Researcher: Let's start with the sequences. The target is an Fe-S oxidoreductase from Desulfitibacter, possibly only one domain of it.
Target: MELTLIDYQEIYELLNPGPLDTKDCGTLCKAACCQTYNQDMGMYLMPGEEKMFNSEDMDWLSWETHNPQNYDFPGSWLQPVYYAKCLKPCPREKRPIQCRTFPLTPHITKDGNLILIWETLKLPYTCPLIEKKSSLNSNYVEGLQKAWSKLIKNSLIKDLINWDSRQREKEKLTLSPYL
The binder is a 68-residue minibinder.
Starting design: MTKKEKFEEKMRKWAIKVIKELRKDGYTDEEIYRVLRRVLRFFGEFFGVPLPKDDSDLKFFRELIKEV

Predicted starting complex, target first:
């Protein structure tokens, strides 16, 4: 199922709550995960997610198009993908889905069940929430469950999450489900 | 040194740190390679090397793992 602009607007609203109840978690670690603009790092947008951005966003957002066959994507990903980089701290209401999801990540079990786990990527910064396995905002967790249940109805996104899930299993890293 | 070259050097040092940590924990070279490979999607041109259609050009990671 192809995701429309309206679908992504709903997903962004579902993902509006942050992982902490009363404050931006960036105040704990000086927003280490959001400082990619200083490290030439980016993230790939989901198929059609680029519709959420316009020319007004280009003063803080830069993107490139990449051939997914040159990167670690499932074989079903054939169309160019947007690699989004932040030139400045992004407006909170414009955070891409991957930024809104961190410090959790979706995982599809071998039985086909969608669960949320603590992020397993070995990144060059430390998130205190992951380190301590902190209790997270229930609205954030509920929003993630609903948003990712909708997202994986798209076959490309489902393939990506399955791809990532199988790679985690091959890495033999300990998975830490949330809930 | 350019901004890109400084970033790549920093990321190389980070990769070496990850290799050492996982090796201490008994991970195999193949498992370490997969951990490093999965991170590339977030760093894009992390080492200035996009993932090719086959894995031959990822010899940089495999060689780095062997050196550490």
């Amino acid at each position: 199922m192809e995701l429309t602009l309206i679908d992504y607007q709903e997903i962004y609203e579902l993902l509006n709550p942050g992982p902490l109840d009363t404050k931006d978690c960036g105040t704990l670690c000086k927003a280490a995960c959001c400082q990619t603009y200083n490290q030439d790092m980016g993230m790939y947008l989901m198929p059609g997610e680029e519709k959420m951005f316009n020319s007004e966003d280009m003063d803080w957002l830069s993107w490139e198009t990449h051939n997914p066959q040159n990167y670690d994507f499932p074989g079903s990903w054939l169309q160019p993908v947007y690699y989004a980089k932040c030139l400045k701290p992004c407006p909170r209401e414009k955070r891409p889905i991957q930024c809104r999801t961190f410090p959790l990540t979706p995982h599809i079990t071998k039985d086909g069940n969608l669960i949320l786990i603590w992020e397993t990527l070995k990144l060059p910064y430390t998130c205190p929430l992951i380190e301590k396995k902190s209790s997270l905002n229930s609205n954030y967790v509920e929003g993630l469950q609903k948003a990712w249940s909708k997202l994986i109805k798209n076959s490309l996104i489902k393939d990506l999450i399955n791809w990532d899930s199988r790679q985690r299993e091959k890495e033999k890293l300990t998975l830490s489900p949330y809930l | 040194m350019t901004k890109k070259e400084k970033f790549e050097e920093k990321m190389r040092k980070w990769a070496i740190k990850v290799i050492k940590e996982l090796r201490k924990d008994g991970y195999t070279d193949e498992e370490i390679y997969r951990v490093l490979r999965r991170v590339l999607r977030f760093f894009g041109e992390f080492f200035g090397v996009p993932l090719p259609k086959d894995d031959s050009d990822l010899k940089f990671f495999r060689e780095l793992i062997k050196e550490v």
Where does the binder sit?

Modeller: Mostly through its first two helices and the loop after them. They face several patches of the target: the loop around D40 to G42, the stretch from N70 to G75, strand residue Y83, the loop from E119 to P124, and the positively charged helix end at K170 to L173. Everything I say about structure or outcome comes from computed models scored at the interface, not from laboratory measurement, so real binding remains unknown.

Researcher: The first mutant carries R34H and F47M. R34, on helix 2, lies against the target's K170 and E171, with its positive charge close to K170's. F47 has no steady target contact. Is this mutant worth pursuing for binding?

Modeller: No, it is predicted to bind worse, so the starting design stays the parent. The model finds no placement it trusts, so there are no new contacts to read. The two changes come together, and nothing here says which one matters.

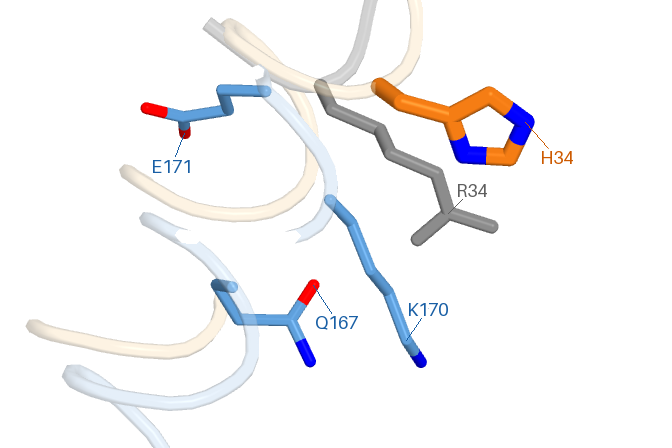
R34H, with the variant laid onto the earlier design's pose and the target's Q167, K170 and E171 drawn; the old side chain is gray, the new one orange and the target blue. The close-ups each come from a single predicted structure, whose polar contacts are dashed; the discussion ignores those that don't recur across predictions.

Researcher: Next come R41N, E45K and F46R, all on helix 2. R41 touches the target's Y44 and F73, hydrogen-bonds to the backbone of D72 and forms a salt bridge with D164. E45 only grazes Y71, and F46 touches nothing steadily. Would this be a stronger or a weaker candidate?

Modeller: Stronger, by prediction, and it becomes the parent. The binder shifts on the target. K45 now lies against Y44, D72 and F73 and bonds to D72's backbone, while N41 keeps only a contact with D72. R46 reaches the backbone of C33 and G42 through its side chain, and its own backbone bonds to G42 and Y83. A likely contributor is charge: position 45 goes from negative to positive beside the acidic D72. The three changes aren't separated, though.

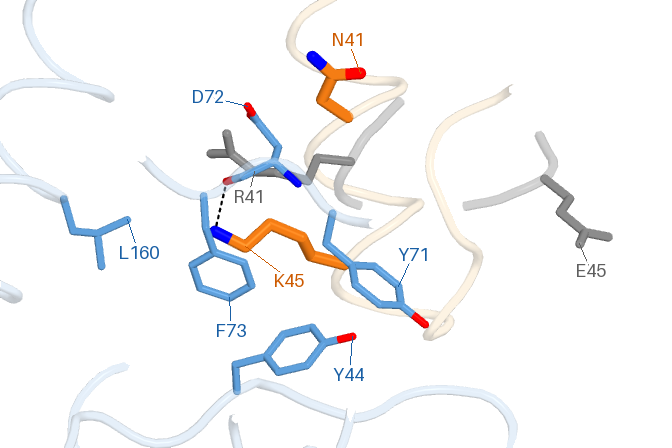
R41N and E45K, with the old binder laid onto the new pose and the target's Y44, Y71, D72, F73 and L160 drawn.

Researcher: On that parent, the mutant is Y27R with R34H. Y27, in the loop between the helices, rests on the target's L173. R34 still sits by K170. How should it be placed against the parent?

Modeller: Above it, in the predictions, so both changes are carried forward. R27 keeps the contact with L173 and adds a side-chain hydrogen bond to the backbone of K172. H34 stays against K170. The extra bond from R27 may help, but the pair is tested together. R34H also appeared in the weaker first mutant, so its value seems to depend on its surroundings.

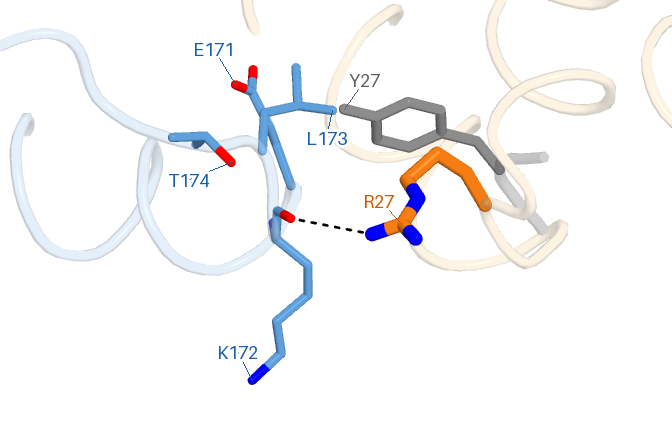
Y27R beside the target's E171, K172, L173 and T174.

Researcher: Now K45E and F47H. K45 lies on the target's Y44, D72 and F73 and bonds to D72's backbone. F47 now touches M41, and its backbone bonds to Y83. Is this one worth pursuing?

Modeller: No, it is predicted to bind much worse, and the parent stands. The model can't settle on a pose. The plainest inference is that a glutamate at 45 puts negative charge next to the target's D72, although F47H may share the blame.

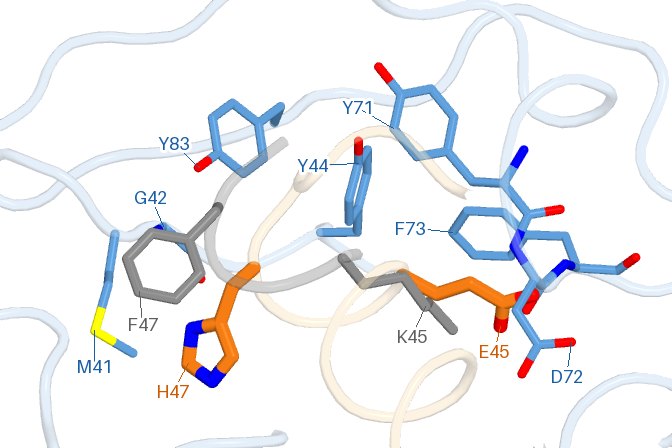
K45E and F47H, with the variant laid onto the earlier design's pose and the target's M41, G42, Y44, Y71, D72, F73 and Y83 drawn.

Researcher: Then E31Q and L58F. E31, on helix 2, touches the target's E171 and K172. L58, on helix 3, is away from the target. Stronger or weaker?

Modeller: Weaker, the models suggest, and the parent is kept. Q31 still touches K172 but loses E171, and F58 makes no target contact either. Glutamine is close to glutamate in size but has no charge, so the likely loss is the attraction to K172. L58F could still matter indirectly.

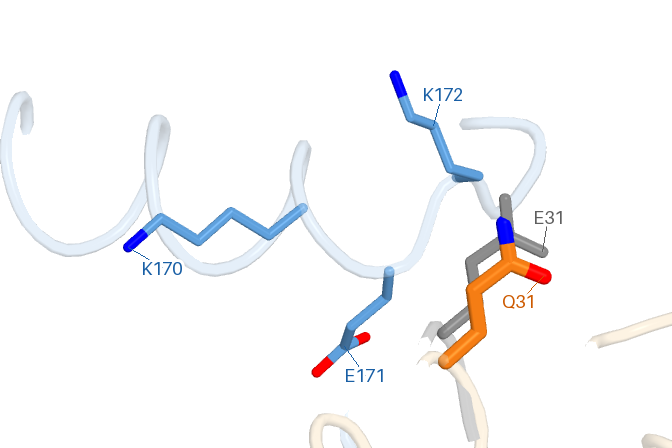
E31Q beside the target's K170, E171 and K172.

Researcher: The next mutant has W14Q, V39I and L51P. W14, on helix 1, covers the target's K122 and P124 and bonds to K122's backbone. V39 touches K122. L51, in the loop after helix 2, touches Y71 and pairs backbone to backbone with N70. Where does it land relative to the parent?

Modeller: Below it, by prediction, so none of the three is kept. Q14 bonds to the backbone of K122 and L123 and still touches P124, but no longer covers K122. I39 keeps its contact, and P51 keeps Y71 but loses the pairing with N70. My inference is that glutamine's hydrogen bonds don't replace tryptophan's broad aromatic surface, with L51P a possible second cause.

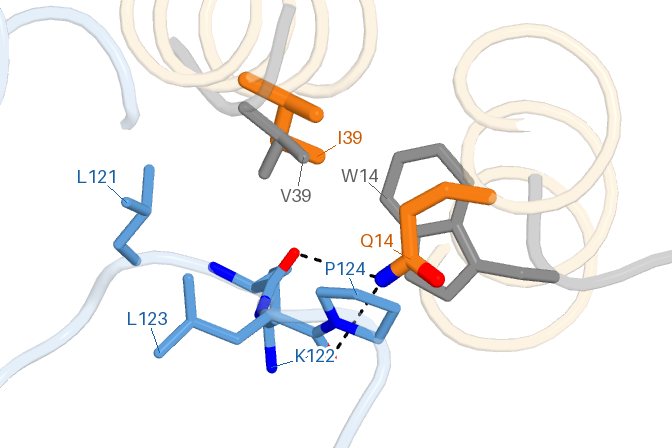
W14Q and V39I beside the target's L121, K122, L123 and P124.

Researcher: W14 changes again, this time W14D with R46Y. R46 touches the target's M41 and M43, and both its side chain and its backbone bond to G42, with another backbone bond to Y83. Worth pursuing?

Modeller: No, the prediction is much weaker binding, and the parent is unchanged. No reliable pose emerges. Aspartate is small and charged, so it can't cover P124 as tryptophan does, which may be part of the reason. R46Y is an equally open suspect.

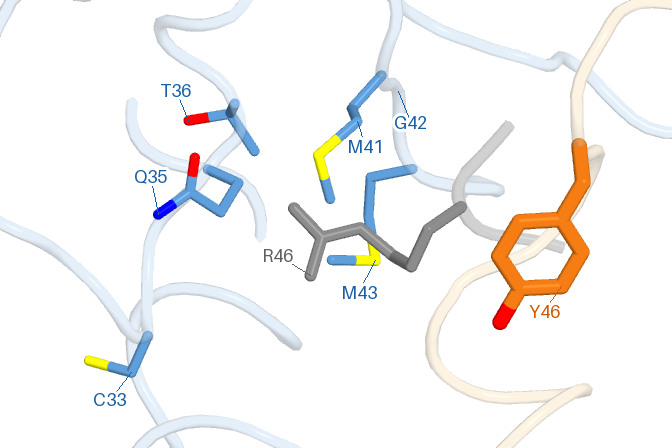
R46Y, with the variant laid onto the earlier design's pose and the target's C33, Q35, T36, M41, G42 and M43 drawn.

Researcher: Next, E31L and K45Q. E31 meets the target's E171 and K172, and K45 meets Y44, D72 and F73. Would this be a stronger or a weaker candidate?

Modeller: Far weaker, as predicted, so the parent holds. Again the model gives no dependable pose. Both changes remove a charge that sits near an opposite one on the target, K172 for E31 and D72 for K45. That is a reasonable explanation, but it doesn't divide the loss between them.

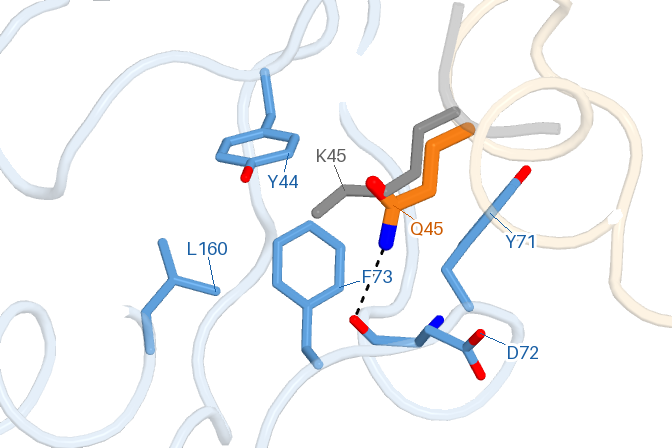
K45Q beside the target's Y44, Y71, D72, F73 and L160.

Researcher: E31L returns with F43V and L51F. F43, on helix 2, covers the target's L123 and P124. L51 touches Y71 and pairs with N70's backbone. How does this mutant compare with the parent?

Modeller: It falls below the parent in the predictions and is set aside. L31 keeps E171 but loses K172. V43 makes only marginal contact with L123 and P124. F51 keeps its old contacts and adds D72, which evidently isn't enough. Valine is smaller than phenylalanine and not aromatic, so a thinner apolar contact at 43 is a likely factor, alongside the lost charge at 31.

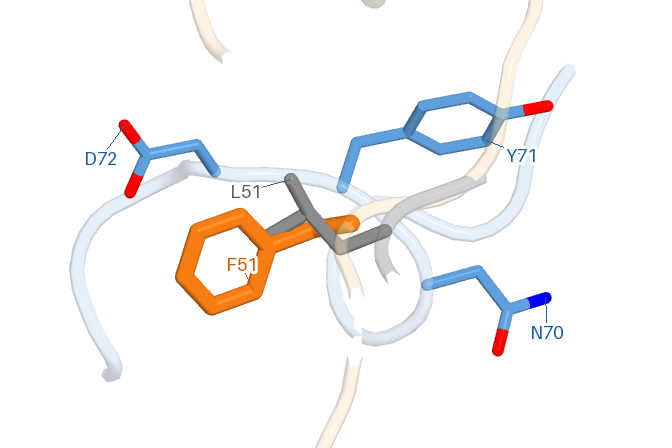
L51F beside the target's N70, Y71 and D72.

Researcher: Now F42Y, F47L and G48L. F42 lies on the target's L121 and L123, F47 on M41, and G48's backbone bonds to Y71 and Y83. Is it worth pursuing?

Modeller: No, it is predicted to bind much worse, and the parent stays. There is no trustworthy pose. One inference is that leucine's side chain crowds a spot where glycine has none, but the other two changes can't be cleared.

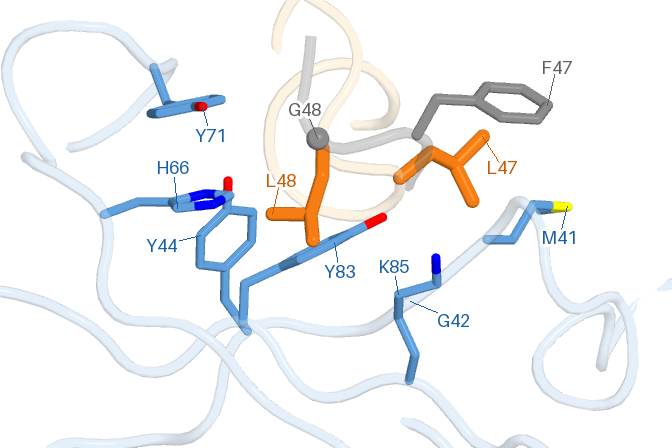
G48L and F47L, with the variant laid onto the earlier design's pose and the target's M41, G42, Y44, H66, Y71, Y83 and K85 drawn.

Researcher: Then N41H and R46N. N41 touches the target's D72. R46 has its contacts with M41 and M43 and its bonds to G42 and Y83. Stronger or weaker?

Modeller: Weaker, on the computed evidence, so neither is adopted. H41 still touches D72. N46 keeps M41 and its backbone bonds, but loses M43 and the side-chain bond to G42's backbone. Asparagine is shorter than arginine, which probably explains the lost reach.

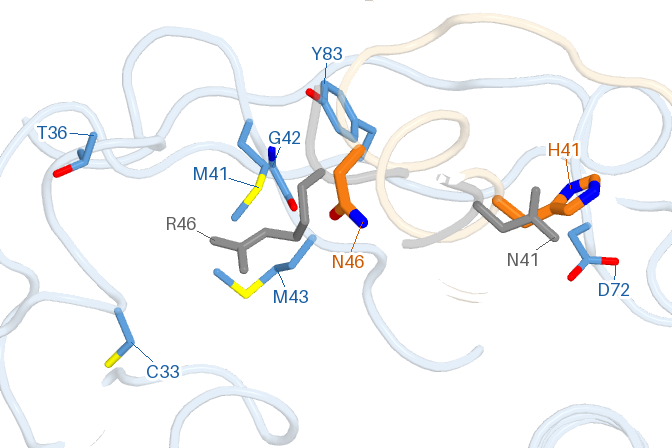
R46N and N41H beside the target's C33, T36, M41, G42, M43, D72 and Y83.

Researcher: Three phenylalanines change together: F42L, F43S and F47V. F42 covers the target's L121 and L123, F43 covers L123 and P124, and F47 touches M41 and bonds to Y83 through its backbone. Where does that put the mutant?

Modeller: Far below the parent, by prediction, and the parent is retained. The pose moves. L42 and S43 make only fleeting contacts, and V47 makes none that lasts. New salt bridges form, including E31 with K172 and R37 with D72, yet they don't make up the difference. Losing three aromatic side chains from an apolar patch is the likely cause.

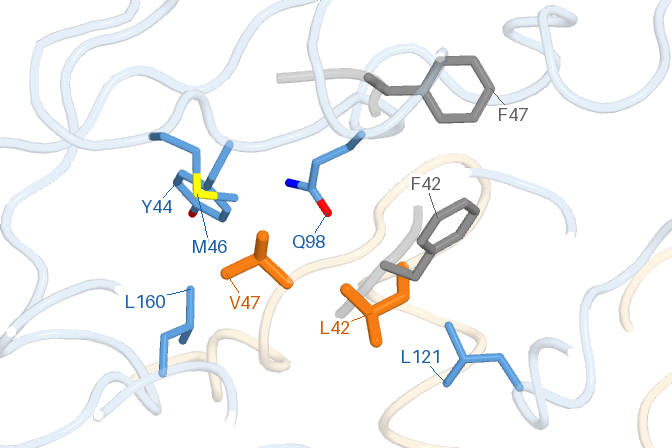
F47V and F42L, with the old binder laid onto the new pose and the target's Y44, M46, Q98, L121 and L160 drawn.

Researcher: A single change this time: Y33W, on helix 2. Y33 makes no steady contact with the target. Is it worth pursuing?

Modeller: Yes, it is predicted to bind better, and it becomes the parent. W33 doesn't touch the target either. Nearby, H34 gains E171 and V39 gains L121, while W14 loses K122. The change stands alone, so the credit is its own, but the contacts don't really explain it.

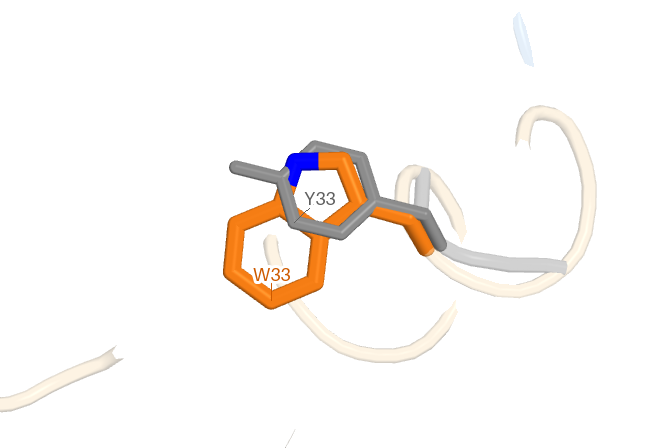
Y33W, with no target residue close enough to be drawn.

Researcher: On that parent, K3R and V39I. K3, near the start of helix 1, just brushes the target's N38. V39 touches L121 and K122. Stronger or weaker?

Modeller: Stronger, the predictions say, so both changes are carried forward. R3 forms a salt bridge with E64, though it also sits near the positive K85. K6 gains a salt bridge with D40, while I39 holds L121 and K122 only loosely. The new opposite-charge pairing at R3 is the likelier help, but V39I comes with it.

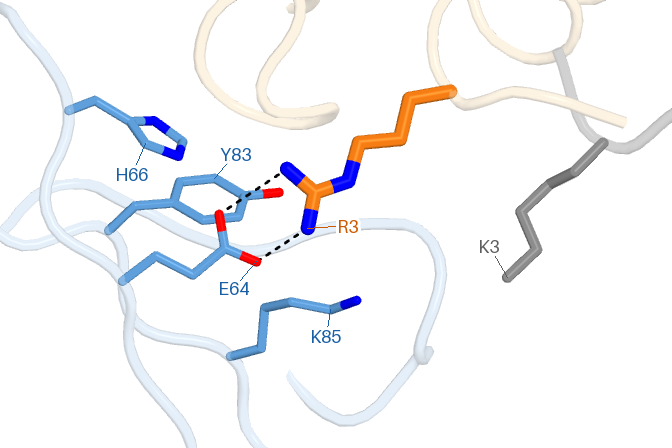
K3R, with the old binder laid onto the new pose and the target's E64, H66, Y83 and K85 drawn.

Researcher: And W14Q with F42E? W14 covers the target's K122, L123 and P124 and bonds to K122's backbone. F42 lies on L121. How does it compare with the parent?

Modeller: It sits below the parent, by prediction, and isn't kept. Q14 bonds to the backbone of K122 and L123 but touches only P124 besides. E42 still reaches L121, now with its negative charge near D72 and D164. That repulsion is a plausible cost, added to the lost tryptophan surface.

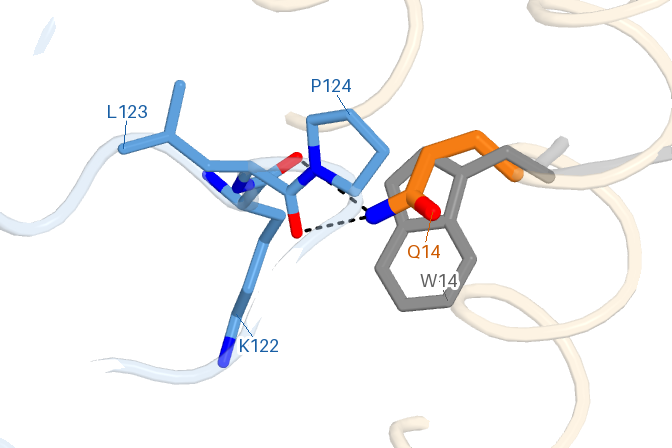
W14Q beside the target's K122, L123 and P124.

Researcher: So which design comes out on top?

Modeller: The parent from the K3R and V39I mutant, predicted to be a far better binder than the starting design. It carries K3R, Y27R, Y33W, R34H, V39I, R41N, E45K and F46R.
Final design: MTRKEKFEEKMRKWAIKVIKELRKDGRTDEEIWHVLRRILNFFGKRFGVPLPKDDSDLKFFRELIKEV

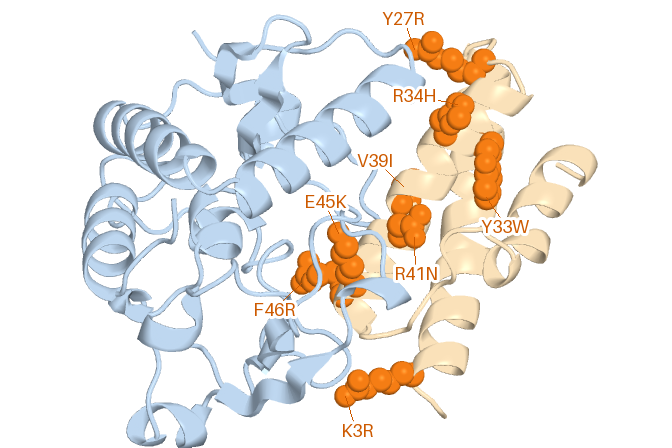
The whole final complex, with the target pale blue, the binder pale orange and the side chains that differ from the start shown as orange spheres.

Researcher: What does this target want from a binder?

Modeller: The predictions favor an aromatic, apolar core with matched charges around it. Tryptophan at 14 and phenylalanine at 42 and 43 cover the target's L121 to P124, and F47 covers D40 and M41. Every replacement tried at these four sits in a weaker mutant, though always alongside other changes.

Around that core, position 45 wants a positive side chain near D72, and position 31 a negative one near K172. Arginine suits 46, where it reaches G42's backbone, and 27, where it reaches K172's. Arginine at 3 can pair with E64. Glycine at 48 and leucine at 51 look best left alone, on thinner evidence.

Some positions depend on context: R34H and V39I each appear in both a weaker and a stronger mutant. Y33W is a reminder that a residue can help without touching the target.

What to avoid is negative charge at 42 or 45, small or polar side chains at 14 and 43, and loss of charge at 31. Since most changes were tested in groups, single-change mutants would be the way to firm up these lessons.